An arginine set among four phenylalanines was the most distinctive residue of this site, a patch of strands and loops on a META domain-containing protein from Fusobacterium.

The target sequence was: MKNLLLLVPMLFLLGACTELQRVPNAQPNVVTIADITSNDYVLTNIYPGQGLTVGFDDQGRIFGFSGLNRFFGKAKISDGTIEIQELATTRMSGPEDALIREVQYLEMLKRMTNISQNGNKLILSNDSGEKMTFEMKK

The starting design, a helical minibinder of 73 residues, was: NNLLKESLSELNVPPYEPGAVEKFKESMKKAVKKLKEAGVSDEDFRFFMRVLIASLKDVIEIQEELKEEEEQQ

Structure prediction before any mutation:
Amino acid sequence: MKNLLLLVPMLFLLGACTELQRVPNAQPNVVTIADITSNDYVLTNIYPGQGLTVGFDDQGRIFGFSGLNRFFGKAKISDGTIEIQELATTRMSGPEDALIREVQYLEMLKRMTNISQNGNKLILSNDSGEKMTFEMKK
Amino acid sequence: NNLLKESLSELNVPPYEPGAVEKFKESMKKAVKKLKEAGVSDEDFRFFMRVLIASLKDVIEIQEELKEEEEQQ
Repeated sequence: MKNLLLLVPMLFLLGACTELQRVPNAQPNVVTIADITSNDYVLTNIYPGQGLTVGFDDQGRIFGFSGLNRFFGKAKISDGTIEIQELATTRMSGPEDALIREVQYLEMLKRMTNISQNGNKLILSNDSGEKMTFEMKK
Repeated sequence: NNLLKESLSELNVPPYEPGAVEKFKESMKKAVKKLKEAGVSDEDFRFFMRVLIASLKDVIEIQEELKEEEEQQ
């Protein structure tokens, strides 16, 4: 008897999961400059814990930390797409593993073509199946 | 952006060597002078200064980490 009553509340919670199918009707794929400016975003799905970042300003600039150097350039963002143009960096020297990771990070970043936001997450992706997931830095 | 990129060439300080913070500050002065002589907009100047300050903090953090490692030996 008691176990059956406990299952009824559990079924209500599972029923709430079916309402999550309604969330895909919301299209959170439109990212504007105003939505992402003034925030640093930290890369989490690749090279976690290395403090790699990306950010955007209201002048169409992209910038961040690539592990040893700071970078900046221009990015065009429209209708869920991103085009990252030439990136410039500071020219600090450092450990070989940090330099290799920096090159890989910046090259992957330049290959991104799609941008979306989901809460505190910023997601860059491309048609090759590569994905960079960032979390908003507080 | 070409002017900002050229000014970045002054920021080639080896951050893991002794005296990196002071060398970086000297490189910052050179980069700022170069940018002022080029006559960039106020917005570009403020952006560049944010990049320089962030880079200086990176160098300071590296030197603090090296000091902590030395003290643990």

Every structure and every effect on binding described here came from computation, not experiment. Each design was made from, and compared with, the best one so far, called the incumbent.

The first design swapped the binder's Asn12 to Tyr, at a loop position that rested against target Arg91. The swap was predicted to weaken binding. Tyrosine still met Arg91, but binder Leu8 lost target Ala88 and Thr89, and binder Leu11 lost target Thr90. The larger ring may have displaced its neighbors.

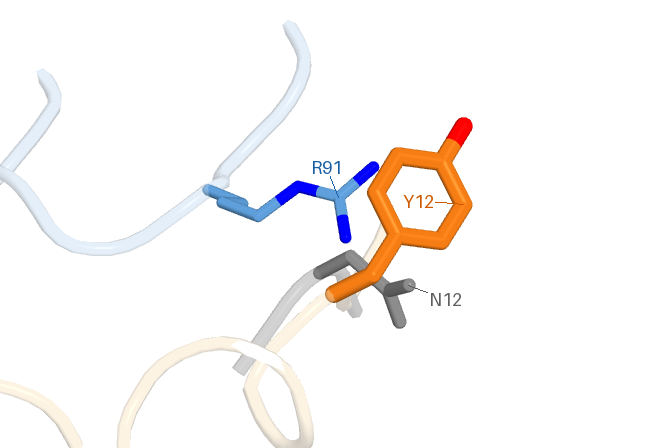
Asn12 to Tyr beside target Arg91, with the old side chain gray, the new one orange and the target's residues blue. Throughout, dashed lines are the polar contacts of just the one model drawn; the text goes by what most predictions agree on, which may be fewer bonds.

In helix 1, Leu8 lay against target Phe72, Ala88 and Thr89. Swapping Leu8 to Phe left predicted affinity about the same, and the starting design stayed the incumbent. The ring kept Phe72 and Thr89 but gave up Ala88, so its extra bulk apparently bought nothing here.

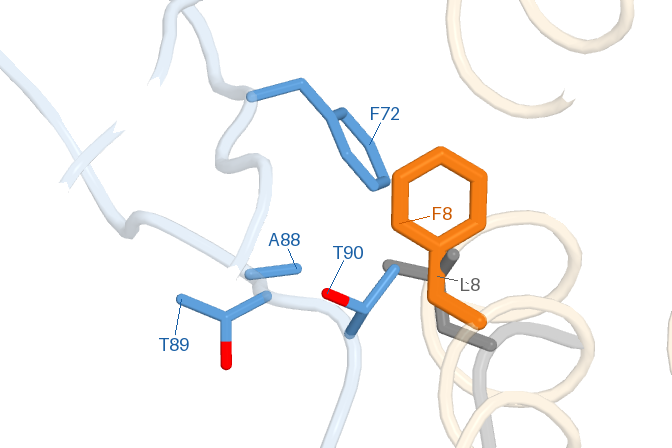
Leu8 to Phe with target Phe72, Ala88, Thr89 and Thr90.

Asp58 to His altered a helix 3 residue that touched target Phe65 and formed a salt bridge with target Arg70. Predicted affinity decreased sharply. Histidine stayed on Phe65, but the bridge disappeared, and binder Leu8 again lost target Ala88 and Thr89. A mostly neutral side chain was probably a poor substitute for a carboxylate beside arginine.

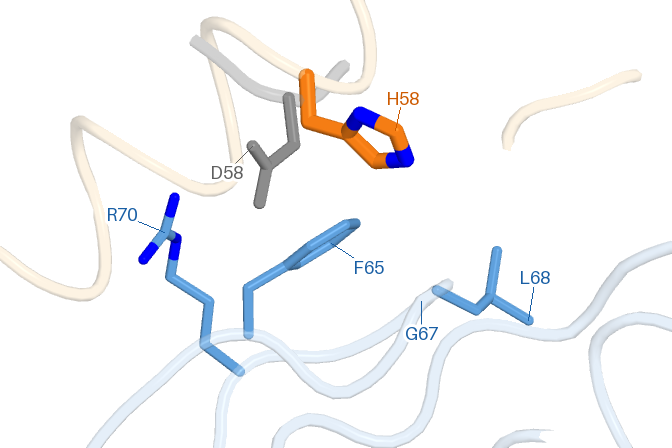
Asp58 to His with target Phe65, Gly67, Leu68 and Arg70.

The next design combined Lys5 to His, Ser9 to Asp, Ser55 to Glu and Asp58 to Tyr. On the target, Lys5 had paired with Glu86 and touched Ala88, Ser9 had grazed Arg91, Ser55 had grazed Arg70 and Thr90, and Asp58 had held Phe65 and Arg70. The set was computed to be unfavorable.

Asp9 now bridged to target Arg91, and Glu55 to target Arg70 while also reaching Asn69 and Met92. Tyr58 lay on target Phe65 and Leu68 and hydrogen-bonded to the Gly67 backbone. However, the original bridges from positions 5 and 58 were gone, as was the hold of binder Leu11 and Asn12 on Arg91. The losses seemed to outweigh the gains, though no single swap could be blamed.

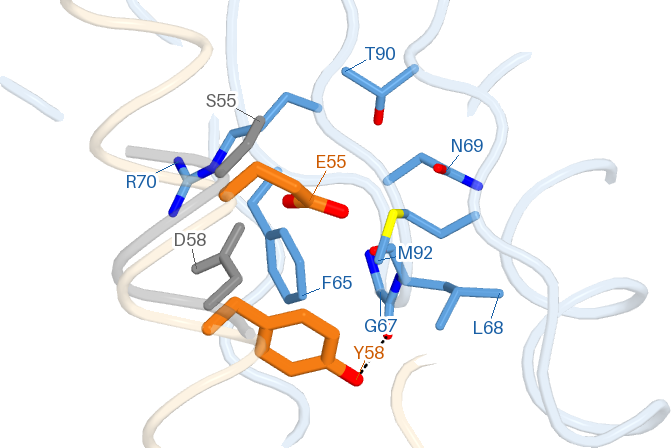
Ser55 to Glu and Asp58 to Tyr with target Phe65, Gly67, Leu68, Asn69, Arg70 and Met92.

Val51 to Met lengthened a helix 3 side chain that only just reached target Arg70 and Phe72. This was predicted to improve binding, and the design became the incumbent. Methionine settled against target Arg70, Phe71 and Phe72, its flexible nonpolar chain probably filling space that valine had left open.

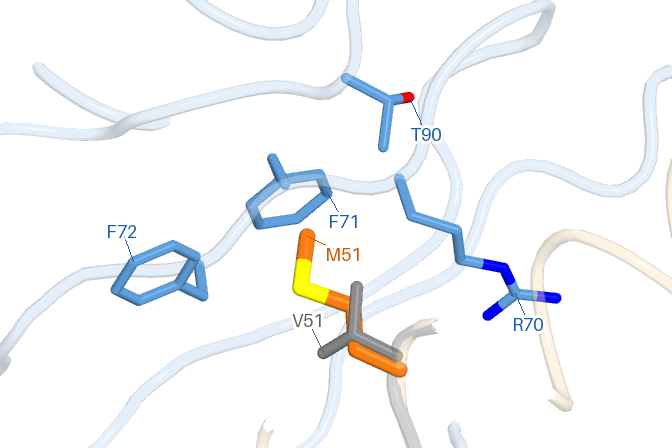
Val51 to Met with target Arg70, Phe71, Phe72 and Thr90.

Leu11 to Lys changed a loop residue that leaned on target Thr90 and shared a backbone hydrogen bond with target Arg91. The swap was expected to reduce affinity greatly, and the binder could no longer be placed reliably. Lysine could in principle make the same backbone bond, so the likelier cause was a charge where nonpolar packing had supported the loop.

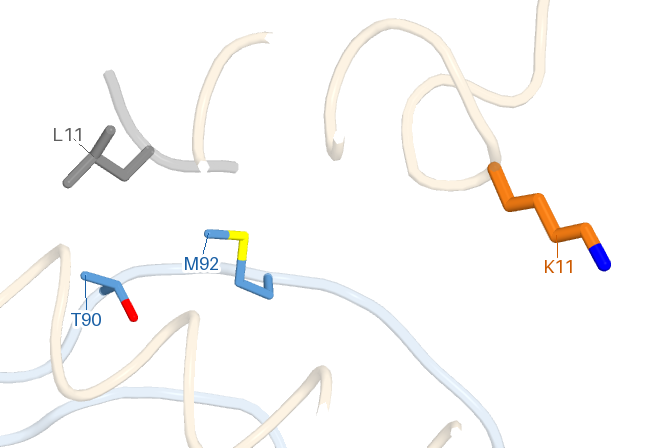
Leu11 to Lys, overlaid on the incumbent's pose, with target Thr90 and Met92.

Glu43 to Asp shortened a helix 3 residue that touched target Gln59, paired with target Arg61 and sat near the like charge of target Asp57. Predicted binding hardly changed, and the swap was not kept. Aspartate retained Gln59 and the Arg61 bridge while avoiding Asp57, which suggested that the repulsion had cost little.

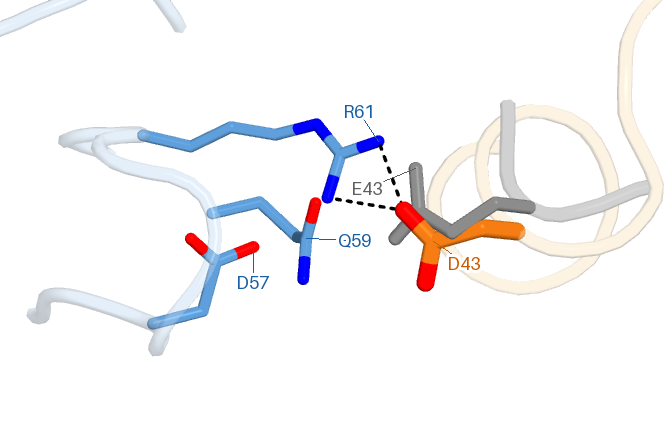
Glu43 to Asp with target Asp57, Gln59 and Arg61.

Asn1 to Asp, Tyr16 to Lys, Phe24 to Tyr and Asp58 to Lys came together. Asn1 had no lasting partner, Tyr16 lay on target Leu68 and Pro95, Phe24 in helix 2 met target Met92, and Asp58 held target Phe65 and Arg70. The combination was predicted to impair binding severely, and no dependable complex emerged. A lysine facing Arg70 plausibly turned attraction into repulsion, although the other swaps may have contributed.

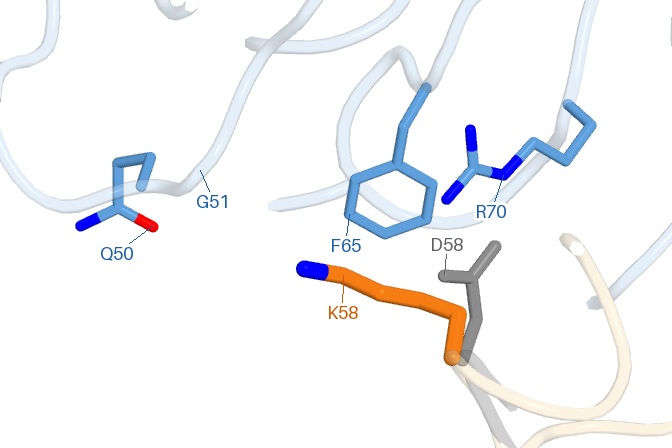
Asp58 to Lys, overlaid on the incumbent's pose, with target Gln50, Gly51, Phe65 and Arg70.

Ser55 to Gly removed a small helix 3 side chain that merely brushed target Arg70 and Thr90. Predicted affinity decreased steeply, and the binding arrangement became uncertain. Such light contacts did not explain the loss. Glycine's backbone freedom may have destabilized the helix that carried Met51 and Asp58.

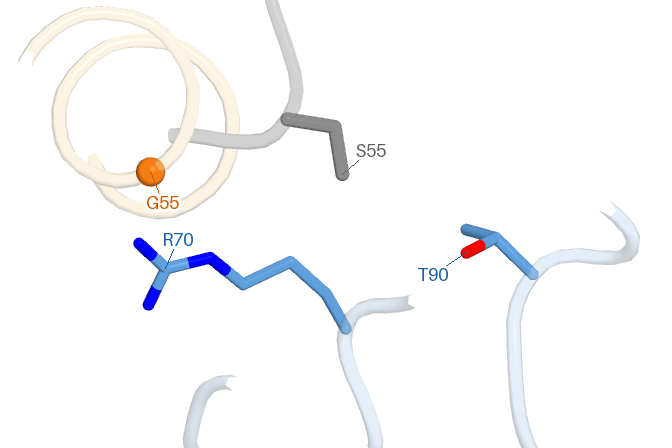
Ser55 to Gly, overlaid on the incumbent's pose, with target Arg70 and Thr90.

Another design joined Leu8 to Val, Val13 to Pro, Ser55 to Ala and Val59 to Asp. Leu8 had rested on target Phe72, Ala88 and Thr89. The others had only skimmed the target: Val13 at Met92 and Ser93, Ser55 at Arg70 and Thr90, and Val59 at Met92. The result was computed to be strongly unfavorable, with no trustworthy placement. Shorter reach at position 8, a constrained loop and a charge beside Met92 were all possible causes.

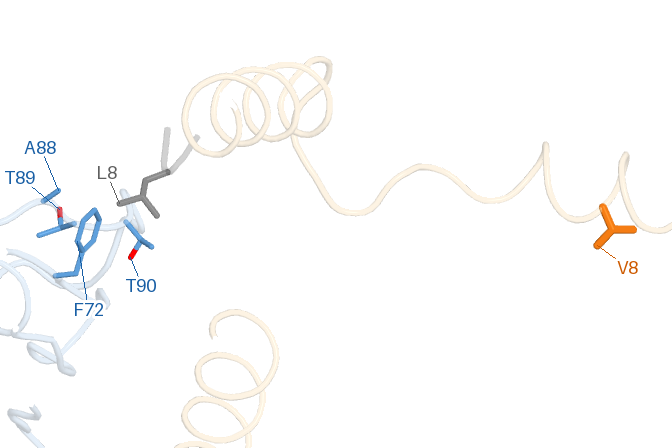
Leu8 to Val, overlaid on the incumbent's pose, with target Phe72, Ala88, Thr89 and Thr90.

Leu8 to Arg, Phe24 to Trp, Glu43 to Asp and Met51 to Lys were then tried as a group. Leu8 and Met51 had both covered target Phe72 and nearby residues, Phe24 had touched target Met92, and Glu43 had engaged target Gln59 and Arg61. These swaps were predicted to weaken binding greatly, leaving the new contacts in doubt. Since Asp43 alone had been neutral, suspicion fell on the positive charges brought to an aromatic patch beside target Arg70, or on tryptophan's bulk.

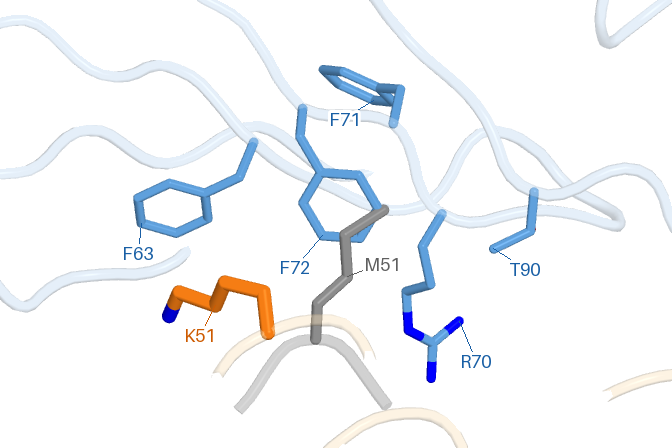
Met51 to Lys with target Phe63, Arg70, Phe71, Phe72 and Thr90.

Leu8 to Phe was tried again, on the incumbent carrying Met51, where leucine still touched target Phe72, Ala88 and Thr89. This time it was expected to enhance affinity, and the design with Phe8 and Met51 became the incumbent. The ring spread across target Arg70, Phe71, Phe72, Thr89 and Thr90. Met51 shifted from target Arg70 and Phe72 to Phe63, while binder Lys5 gained Phe72. The two larger side chains apparently shared out the aromatic surface, which would explain why the value of phenylalanine depended on its neighbor.

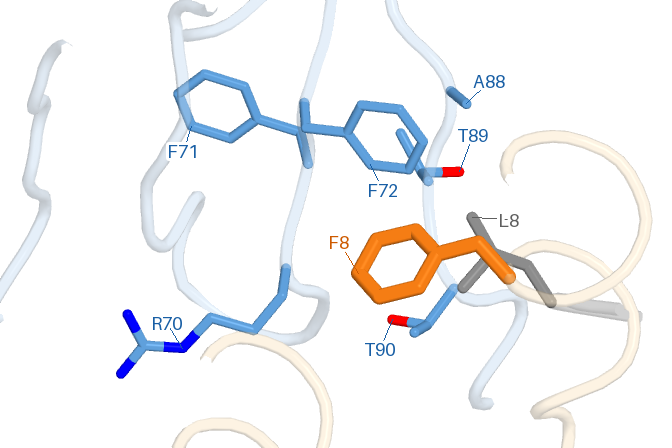
Leu8 to Phe with target Arg70, Phe71, Phe72, Ala88, Thr89 and Thr90.

Ser9 to Tyr enlarged a helix 1 residue that now sat against target Arg91. It was predicted to impair binding. Tyrosine kept Arg91 and added target Thr89, binder Phe8 gained target Ala88, and binder Glu43 no longer lay near the target's own Asp58. These apparently helpful changes did not account for the outcome.

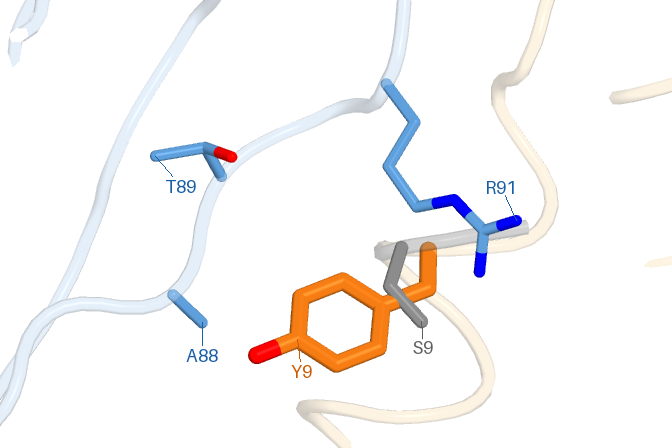
Ser9 to Tyr with target Ala88, Thr89 and Arg91.

Glu43 to Lys reversed the charge of a residue that touched target Gln59 and lay close to target Asp57 and Asp58. Predicted affinity was essentially unchanged, so the incumbent stood. Lysine kept Gln59 and ended the like-charge encounters but formed no salt bridge. Charge at this position seemed to matter little.

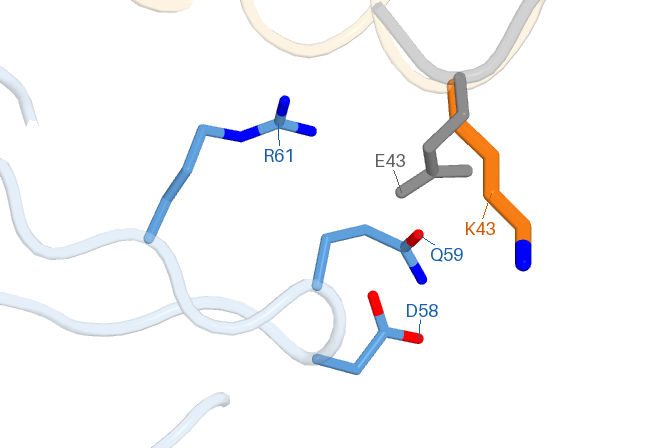
Glu43 to Lys with target Asp58, Gln59 and Arg61.

Helix 3 next received Glu43 to Phe, Phe47 to Tyr, Arg50 to Val and Ala54 to Glu. On the target, Glu43 had touched Gln59, Phe47 had nestled against Arg61, Phe63 and Phe72, Arg50 had grazed Asp57, and Ala54 had met Arg70. The design was expected to reduce affinity substantially, and its position on the target was unresolved. A hydroxyl in the aromatic cluster or crowding at position 54 could have been responsible, but neither was tested alone.

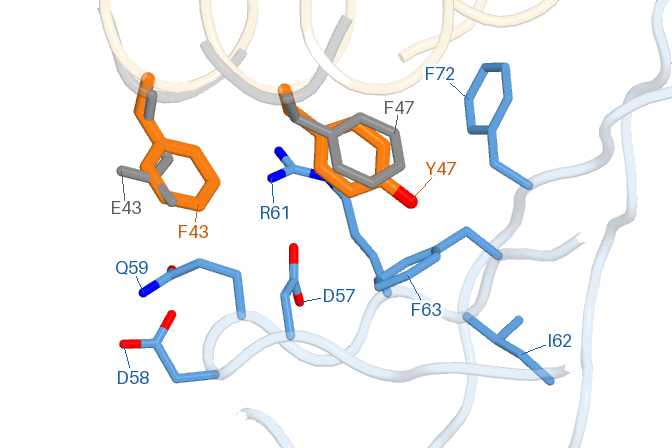
Phe47 to Tyr and Glu43 to Phe with target Asp57, Gln59, Arg61, Phe63 and Phe72.

A further design combined Lys5 to Ala, Ser9 to Gln, Lys30 to Glu and Glu43 to Asp. Lys5 had bridged to target Glu86 and touched Phe72 and Ala88, Ser9 had met target Arg91, and Glu43 had lain on target Gln59 near the aspartates. Lys30, in helix 2, had no regular target partner. Together the swaps were predicted to strengthen binding, and all four were kept.

Ala5 only brushed target Phe72 and Ala88, while Gln9 reached both Ala88 and Arg91. Asp43 kept target Gln59 and bridged to Arg61, and Glu30 stayed out of the interface. The new contacts may have offset the lost Glu86 bridge, but credit belonged to the set, particularly as Asp43 alone had been neutral in an earlier incumbent.

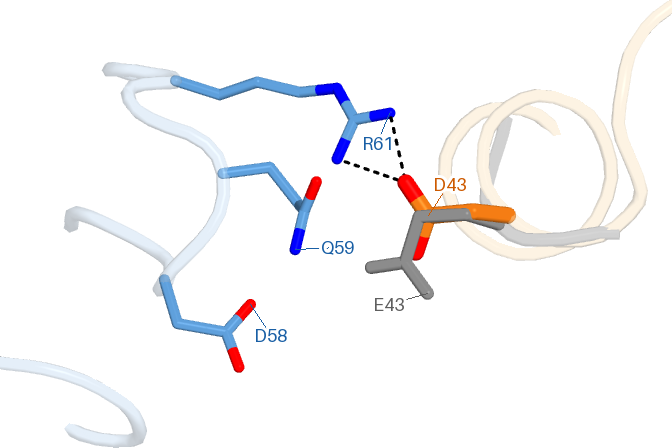
Glu43 to Asp with target Asp58, Gln59 and Arg61.

That design was the best overall, carrying Ala5, Phe8, Gln9, Glu30, Asp43 and Met51. Its predicted binding was far better than that of the start, and its interface was modelled with confidence.

Its sequence was: NNLLAESFQELNVPPYEPGAVEKFKESMKEAVKKLKEAGVSDDDFRFFMRMLIASLKDVIEIQEELKEEEEQQ

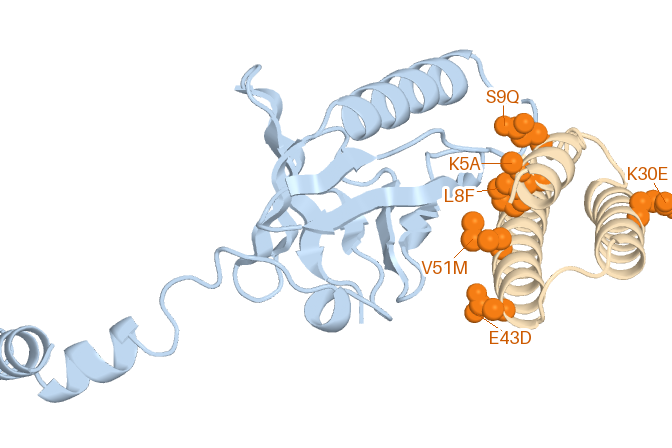
The whole final complex, with the target pale blue, the binder pale orange and side chains that differ from the start as orange spheres.

For this target, the predictions favored nonpolar coverage of the strands around Phe63, Arg70, Phe71 and Phe72. The binder supplied it with Leu4, Phe47, a long flexible methionine at position 51 and, once that was present, phenylalanine at position 8. They also favored a carboxylate at binder position 58 facing target Arg70, and leucine at position 11, where the backbone bonded to target Arg91. Binder Pro15, Phe24 and Val59 surrounded target Met92, and Asp43 and Asp44 paired with target Arg61, although position 43 tolerated either charge.

The predictions disfavored replacing binder Asp58, putting lysine at position 11 or glycine at helical position 55, and placing tyrosine at position 9 or 12. Less certainly, because those swaps came in groups, they argued against charges at positions 8, 51 and 59 and against making Phe47 or Ala54 larger and more polar.